Client: The target is 5-hydroxyisourate hydrolase from Bacillaceae, possibly one domain of it, and the binder is a 71-residue minibinder.
Target sequence: MALTTQVLDLTHGKPAENVLVELYMRHEQSFQRELINANYTNTEGLLEAPLLTEKQMMKADYEILFYIGDYFRKKNLELEEPVFLDIIPIRFGINDETSHYHVPLHVSTWGYQIYQEKLS
Starting binder, the first parent sequence: NKERRERRRKYRRLSRKYRRYVREQARQLERHLANKPSMSKAEKREAKARMMTLLIEYFLKNPNSVLVRAQ

Here is the predicted structure of the unmutated complex.
């Protein structure tokens, strides 16, 4: 059981390397959110460790932040400022901590698509 | 050519929903590239091929993905 992600760069037709990905747990009765994990994607657009390991899996509300603006700025110095898509937040809940979750992001300079895959 | 034939073969192995998704992304890329006069016709075709290959191979590795439109 784990929470994983992968980032694909549709503009350039390759995995998106060195994208900062942050995972937060949202607290249902407060404005605050808690940072759980943060890392950069590797050459395959994957994280070397899952966002939630089996021991960390818990029923909760979560938010993943994908730092796409920084990524595209490094790929293309001619982007206008402010960038159209800077940080993509994905908010979701886990209600079955015994499942595997894969939350991939397909991103371009004109938009993004997210997919939820429950592997059980 | 060999690469195009292999991509077509892999594409046919995808489910109907994944083929539809790949075609939609290809159309969106084409519209985006239409406004890039500095790119040659060959370069635009190659960019589309790279993107299609990436997606086709992703879905072959992840056949149980649920397509959800992001907000």
């Amino acid at each position: 059981m784990a929470l994983t992600t992968q980032v694909l760069d549709l503009t350039h037709g390759k995995p998106a390397e060195n994208v900062l990905v942050e995972l937060y747990m949202r607290h249902e009765q407060s404005f605050q959110r808690e940072l759980i994990n943060a890392n950069y994607t590797n050459t395959e657009g994957l994280l070397e460790a899952p966002l939630l390991t089996e021991k960390q899996m818990m029923k909760a509300d979560y938010e993943i932040l994908f730092y796409i603006g920084d990524y595209f700025r490094k790929k293309n110095l001619e982007l206008e400022e402010p960038v159209f898509l800077d940080i993509i937040p994905i908010r979701f809940g886990i209600n079955d901590e015994t499942s595997h979750y894969h939350v991939p992001l397909h991103v371009s300079t004109w938009g993004y698509q997210i997919y939820q895959e429950k592997l059980s | 050519n060999k690469e195009r034939r292999e991509r077509r073969r892999k594409y046919r192995r995808l489910s109907r929903k994944y083929r539809r998704y790949v075609r939609e992304q290809a159309r969106q890329l084409e519209r985006h590239l239409a406004n890039k006069p500095s790119m040659s016709k060959a370069e635009k075709r190659e960019a589309k091929a790279r993107m299609m290959t990436l997606l086709i191979e992703y879905f072959l590795k992840n056949p149980n993905s649920v397509l959800v439109r992001a907000q």
Whatever is said here about structure or binding is a computed prediction, not a measurement. A variant becomes the new parent sequence only if it is predicted to bind better than the current one. I would like to ask whether R50H + A70L, in helix 3 and the C-terminal tail, is bad news for predicted binding.

Consultant: Yes, it's bad news: predicted binding is worse. In the parent sequence, the binder's Arg50 only grazes the target's His12 and Gly13, while Ala70 rests against Tyr112 and Ile114. The variant has no reliable modelled pose, so its new contacts can't be read. Leucine is bulkier than alanine and may crowd that spot, but the histidine could equally be at fault.

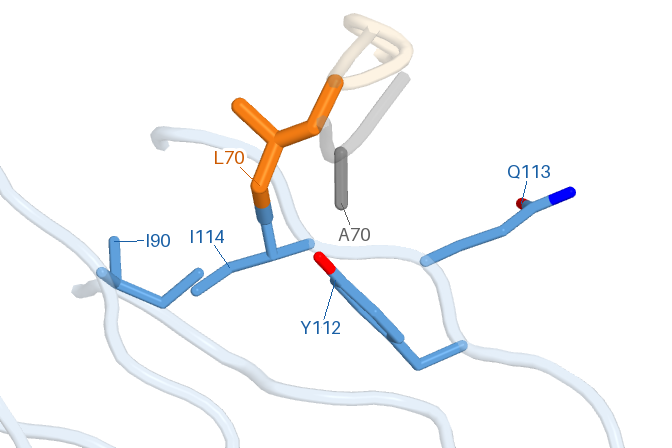
Close-up of A70L, with the old side chain in gray, the new one in orange and target residues Ile90, Tyr112, Gln113 and Ile114 in blue. In every panel, a dashed line is a polar contact in that particular model; some don't hold up in repeat predictions, and the text doesn't count them.

Client: How does the H32Y + R50A variant, with swaps in helices 2 and 3, fare against the target compared with the parent sequence?

Consultant: It is predicted to fare about equally. His32 sits against the target's Trp110, and Tyr32 spreads onto Thr11 and Thr109 as well. Ala50, like Arg50, has only slight contact, now with Gly13 alone. Elsewhere, Gln28 loses its H-bond to Trp110 and the backbone of Gln71 loses one to Tyr112. Perhaps the wider aromatic contact and these losses cancel out.

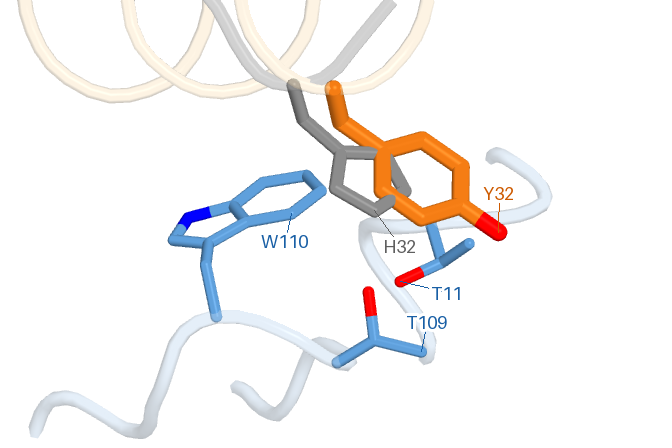
Close-up of H32Y with target residues Thr11, Thr109 and Trp110.

Client: Is the Y58W + L67G variant worth pursuing for binding? One swap is in helix 3, the other in the C-terminal loop.

Consultant: Yes, it is predicted to bind far better, and both swaps carry forward. Tyr58 packs against the target's Gln6, Leu8, Pro104 and His106. Trp58 keeps the last three, H-bonds to Gln6 and adds Tyr115. Leu67 gives up its packing on Tyr115, since Gly67 makes only faint contact there. Gln25 gains an H-bond to Trp110 and Ser65 now meets Tyr115, while Tyr21 loses its H-bonds to His106 and Tyr115 and its packing on Tyr115. Tryptophan's larger aromatic surface probably helps, though the glycine's share is unknown.

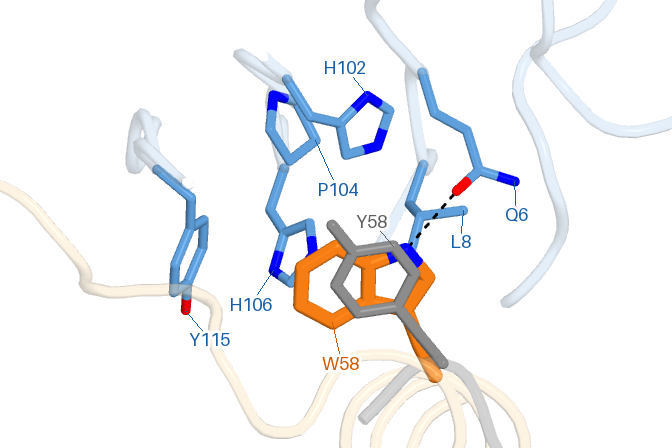
Close-up of Y58W with target residues Gln6, Leu8, His102, Pro104, His106 and Tyr115.

Client: Is R50W + L54F, both in helix 3, bad news for predicted binding?

Consultant: Yes, it's bad news, with predicted binding far worse. In the parent sequence, Arg50's side chain H-bonds to the backbone of the target's His12 and packs on Gly13, while Leu54 covers Leu8, Gly13 and Lys14. No dependable pose emerges for the variant. Two bulky aromatic rings may simply not fit there, but the pair can't be separated.

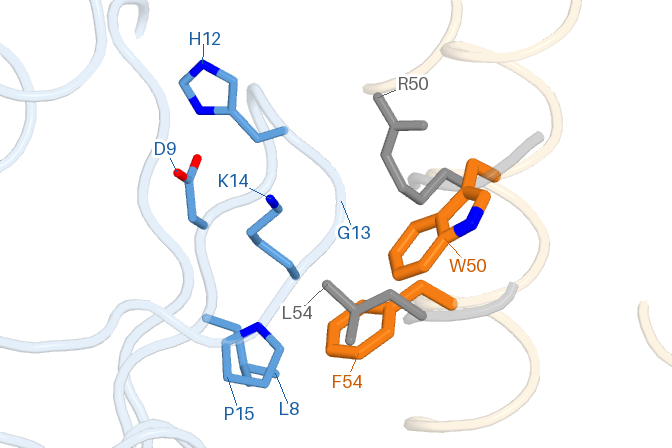
Close-up of L54F and R50W with target residues Leu8, Asp9, His12, Gly13, Lys14 and Pro15.

Client: How does the L29Q + R69Q variant, changed in helix 2 and the C-terminal loop, fare compared with the parent sequence?

Consultant: It is predicted to fare worse. Leu29 packs on the target's Trp110, and Gln29 still does. Position 69 has no lasting target contact before or after. Gln28 gains an H-bond to Trp110 and Ala70 gains packing on Tyr112, while Arg50 loses Gly13. A polar glutamine may suit the tryptophan's surface less well than leucine, though R69Q could also contribute.

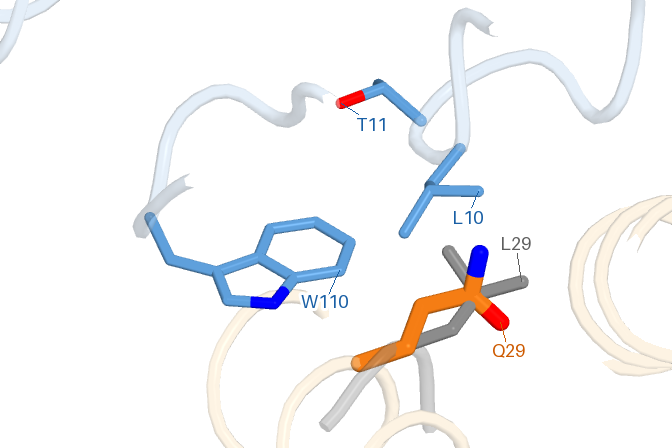
Close-up of L29Q with target residues Leu10, Thr11 and Trp110.

Client: Is the S65L + V66N variant, with neighbouring swaps in the C-terminal loop, worth pursuing for binding?

Consultant: Not for binding; the prediction is about unchanged. Ser65 lies against the target's Tyr115, and Leu65 reaches Glu117 too. Residue 66 keeps its backbone-to-backbone H-bond with Gln116, which plausibly explains why a new side chain is tolerated there. Tyr21 also gains an H-bond to His106.

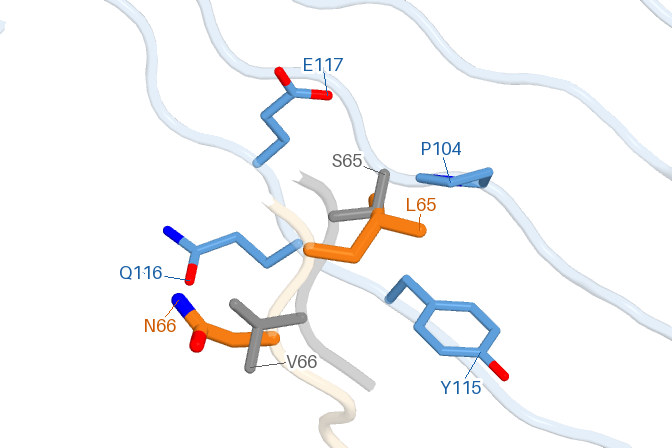
Close-up of S65L and V66N with target residues Pro104, Tyr115, Gln116 and Glu117.

Client: Is T53N + S65A, in helix 3 and the C-terminal loop, bad news for predicted binding?

Consultant: No, it's good news: predicted binding is better, and both swaps join the parent sequence. Position 53 has no lasting target contact with either residue, and Ala65 packs on the target's Tyr115 just as Ser65 did. The contacts therefore don't explain the gain. Nonpolar alanine may suit the tyrosine ring slightly better, but T53N could matter as much.

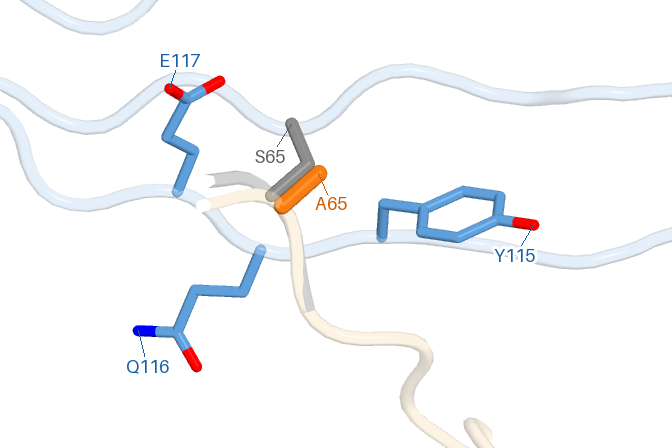
Close-up of S65A with target residues Tyr115, Gln116 and Glu117.

Client: How does the L29V + M51N variant, changed in helices 2 and 3, fare compared with the parent sequence?

Consultant: It is predicted to fare far worse. Leu29 touches the target's Thr11 and Trp110, while the smaller Val29 keeps only Trp110. Met51 packs on Leu10, whereas Asn51's side chain H-bonds to Leu10's backbone instead. Gln25 also loses its H-bond to Trp110. The likely cost is lost hydrophobic contact, from either swap or both.

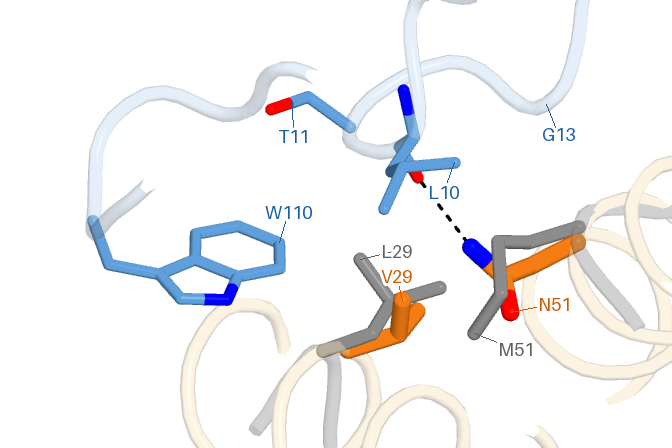
Close-up of L29V and M51N with target residues Leu10, Thr11, Gly13 and Trp110.

Client: Is the M51E + N62H variant, in helix 3 and the loop after it, worth pursuing for binding?

Consultant: No, it is predicted to bind far worse. Glu51 still packs on the target's Leu10, as Met51 does. Asn62 lies loosely near His102 and Glu117, and His62 gains an H-bond and packing on Glu117. Gln25 loses its H-bond to Trp110, and Arg50 its packing on Gly13. A negative charge beside greasy Leu10 is a plausible cause, as the new contacts at 62 don't rescue the variant.

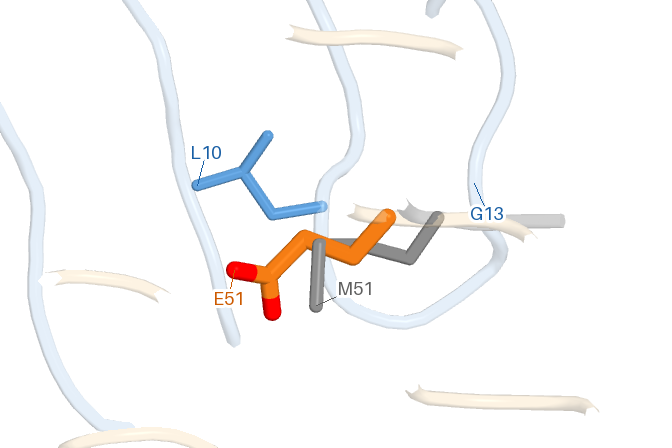
Close-up of M51E with target residues Leu10 and Gly13.

Client: Is W58Y + V66P, in helix 3 and the C-terminal loop, bad news for predicted binding?

Consultant: Yes, it's bad news, with predicted binding far worse. Tyr58 still packs on the target's Gln6, Leu8, Pro104 and His106, but Trp58's H-bond to Gln6 and its contact with Tyr115 are gone. Pro66 packs on Glu117 yet loses the backbone pairing with Gln116; proline has no backbone N–H, which may be why. Tyr21 regains His106 through an H-bond and packing, and Leu54 gains Pro15. Against that, Gln25 loses its H-bond to Trp110, Arg50 loses Gly13 and Asn64 loses Glu117. Either swap could be to blame.

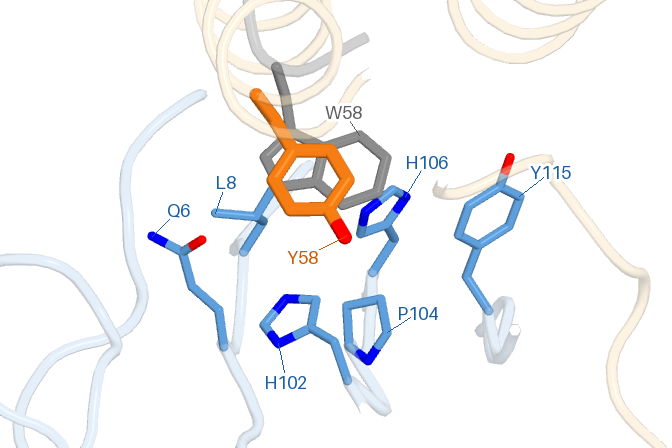
Close-up of W58Y with target residues Gln6, Leu8, His102, Pro104, His106 and Tyr115.

Client: How does the V22I + E24R variant, with both swaps in helix 2, fare compared with the parent sequence?

Consultant: It is predicted to fare better, and both swaps carry forward. Neither position has lasting target contact, before or after. The visible change is next door, where the binder's Tyr21 gains an H-bond to the target's His106 and packs on it. That may account for the gain, but the contacts don't show how the swaps would bring it about.

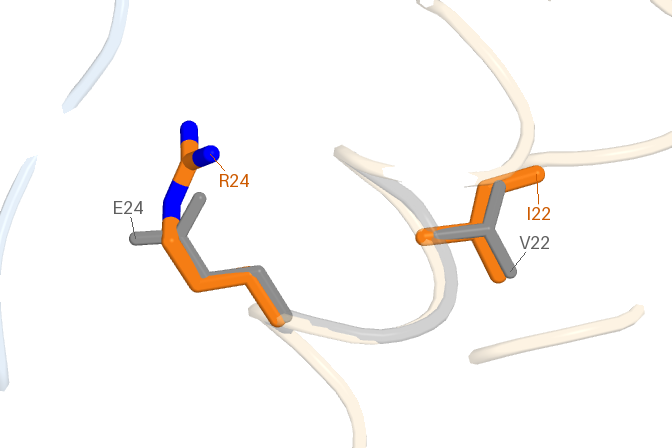
Close-up of E24R and V22I; no target residue is close enough to be drawn.

Client: Is the Y18H + E57D variant, in helices 2 and 3, worth pursuing for binding?

Consultant: Not for binding; the prediction is about unchanged. Neither position holds any lasting contact with the target, with the old residues or the new, which fits the flat result.

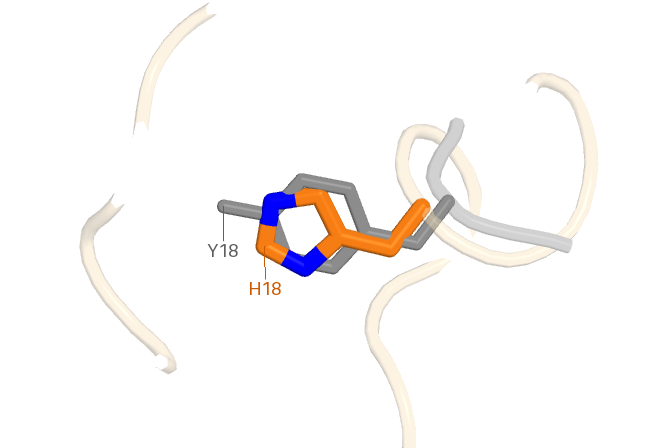
Close-up of Y18H; no target residue is close enough to be drawn.

Client: Is S15K + E57D, in the loop before helix 2 and in helix 3, bad news for predicted binding?

Consultant: Yes, it's bad news: predicted binding is worse. Neither position touches the target steadily, yet Tyr21 and Phe59 lose their packing on the target's His106, and Val68's backbone loses its H-bond to Gln113. E57D was about neutral alongside Y18H, so suspicion falls on S15K. The contacts don't show how it would act.

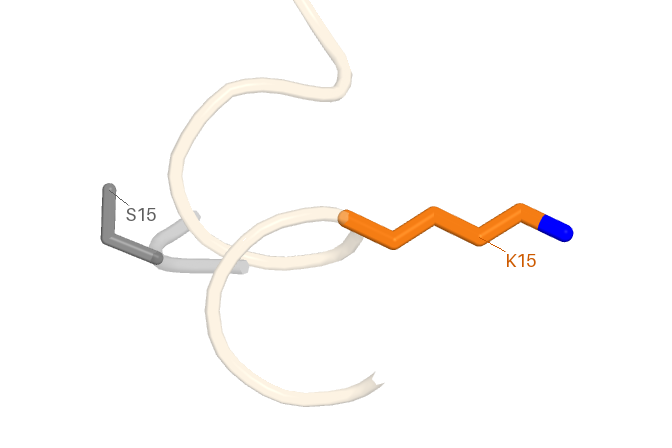
Close-up of S15K, with the old binder laid onto the new pose; no target residue is close enough to be drawn.

Client: How does the L29A + M51F variant, in helices 2 and 3, fare compared with the parent sequence?

Consultant: It is predicted to fare far worse. Ala29 still touches the target's Trp110 and Phe51 still packs on Leu10, as Leu29 and Met51 do. The losses are nearby: Tyr21 drops both its H-bond and its packing on His106, and Gln25 drops its packing on Leu10. One side chain shrinks while the other becomes a rigid ring, so a poorer fit is likely, from either or both.

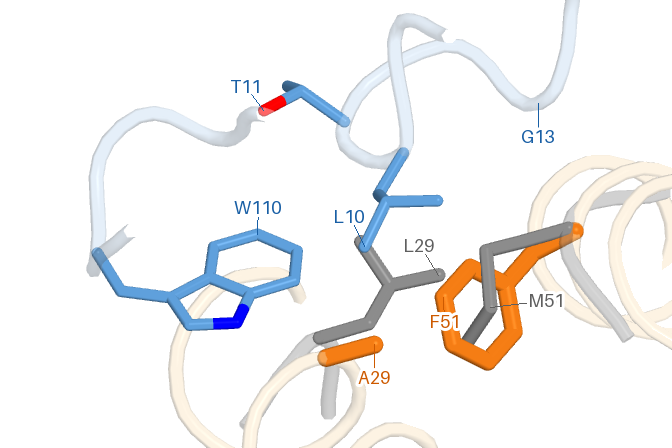
Close-up of M51F and L29A with target residues Leu10, Thr11, Gly13 and Trp110.

Client: Is the Q28E + K36Q variant, in helix 2 and the loop after it, worth pursuing for binding?

Consultant: Not for binding; the prediction is about unchanged. Glu28 packs on the target's Trp110 as Gln28 does, perhaps because the two are so similar in size. Lys36 has only slight contact with Asn76 and Glu78, and Gln36 has none, so little is given up.

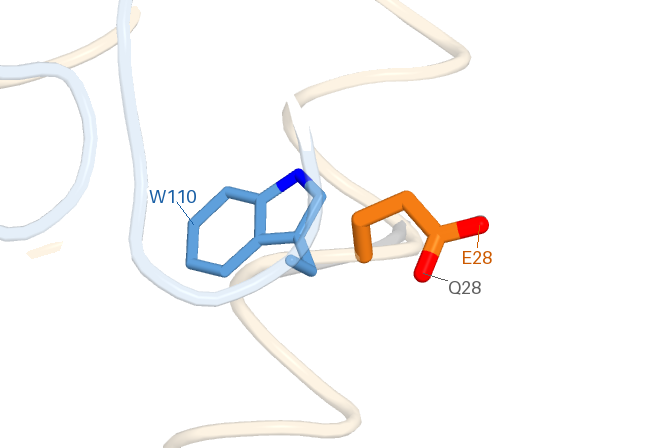
Close-up of Q28E with target residue Trp110.

Client: Is L29I + L55F, in helices 2 and 3, bad news for predicted binding?

Consultant: Yes, it's bad news, with predicted binding far worse. Leu29 packs on the target's Trp110, and Leu55 on Leu10 and His106. The variant's modelled pose is too uncertain to show what replaces them. Phenylalanine is larger than leucine and may not fit at 55, but L29I can't be cleared.

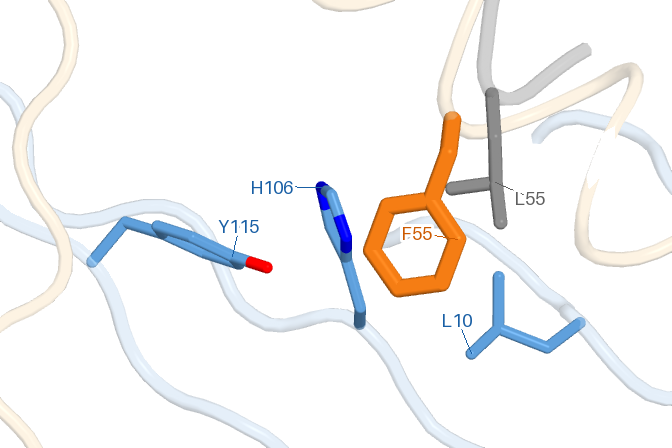
Close-up of L55F with target residues Leu10, His106 and Tyr115.

Client: How does the L29I + M51Y variant, in the same two helices, fare compared with the parent sequence?

Consultant: It is predicted to fare far worse. Again there is no trustworthy pose to replace Leu29's packing on the target's Trp110 and Met51's on Leu10. Tyrosine is bulkier and more polar than methionine, which may be the trouble, though L29I is present here too.

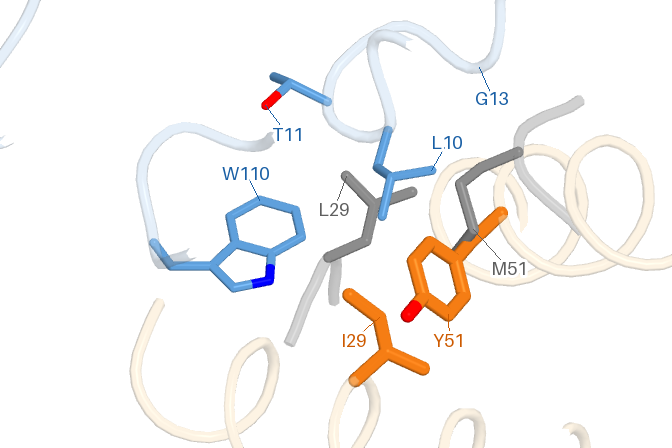
Close-up of M51Y and L29I with target residues Leu10, Thr11, Gly13 and Trp110.

Client: Is the Q25F + N62Q variant, in helix 2 and the loop after helix 3, worth pursuing for binding?

Consultant: No, it is predicted to bind far worse. Gln25 packs on the target's Leu10 and H-bonds to Trp110. Phe25 packs on Leu10 and Gln113, but its side chain cannot H-bond in that way. Gln62 loses Asn62's slight contact with His102 and Glu117. The whole pose shifts: Tyr18 gains Tyr115, while Gln28 loses Trp110, His32 its H-bond to Thr109 and Phe59 its packing on His106. The lost polar group at 25 is a likely factor.

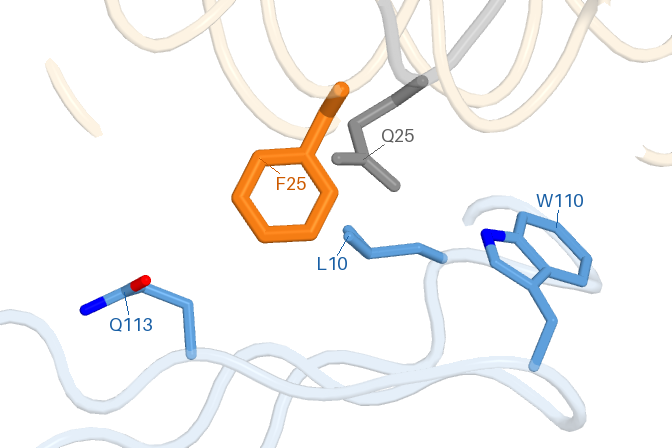
Close-up of Q25F with target residues Leu10, Trp110 and Gln113.

Client: Which design stands as the overall best?

Consultant: The parent sequence carrying Y58W + L67G + T53N + S65A + V22I + E24R, which is predicted to bind far better than the starting design.
Best design: NKERRERRRKYRRLSRKYRRYIRRQARQLERHLANKPSMSKAEKREAKARMMNLLIEWFLKNPNAVGVRAQ

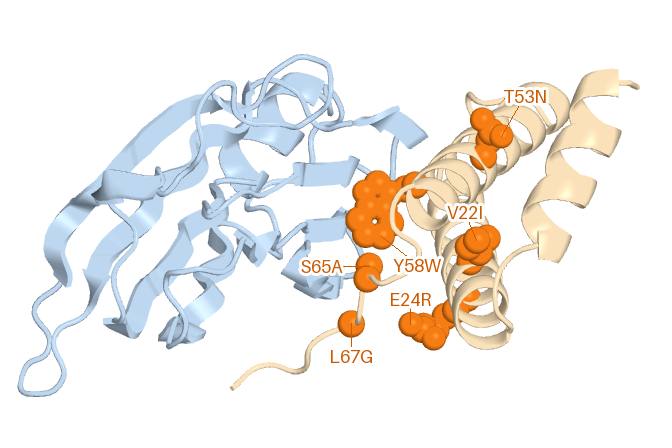
The whole final complex, with the target in pale blue, the binder in pale orange and the side chains that differ from the start as orange spheres.

Client: What does this target want from a binder?

Consultant: The predictions favor a snug, mostly hydrophobic helical face with a few well-placed polar groups. At 58, a large aromatic that can also H-bond suits the patch of Gln6, Leu8, Pro104, His106 and Tyr115; tryptophan beats tyrosine in both comparisons, though each included a second swap. Keep Met51 against Leu10, since asparagine, glutamate, phenylalanine and tyrosine all appear only in far worse variants. Keep Leu29 against Trp110, as every replacement comes with a loss, always in company. Leu54 and Leu55 also look best left alone, with phenylalanine at either the thing to avoid. Gln25 seems valuable for joining Leu10 and Trp110.

Along the C-terminal strand-like stretch, favor a small residue at 65 and preserve the backbone pairing at 66, where asparagine is tolerated and proline is a risk. Positions 28 and 32 look more forgiving: glutamate and tyrosine, respectively, sit in variants predicted about equal. Residues away from the interface still deserve care, because V22I + E24R helps and S15K + E57D hurts without either pair touching the target.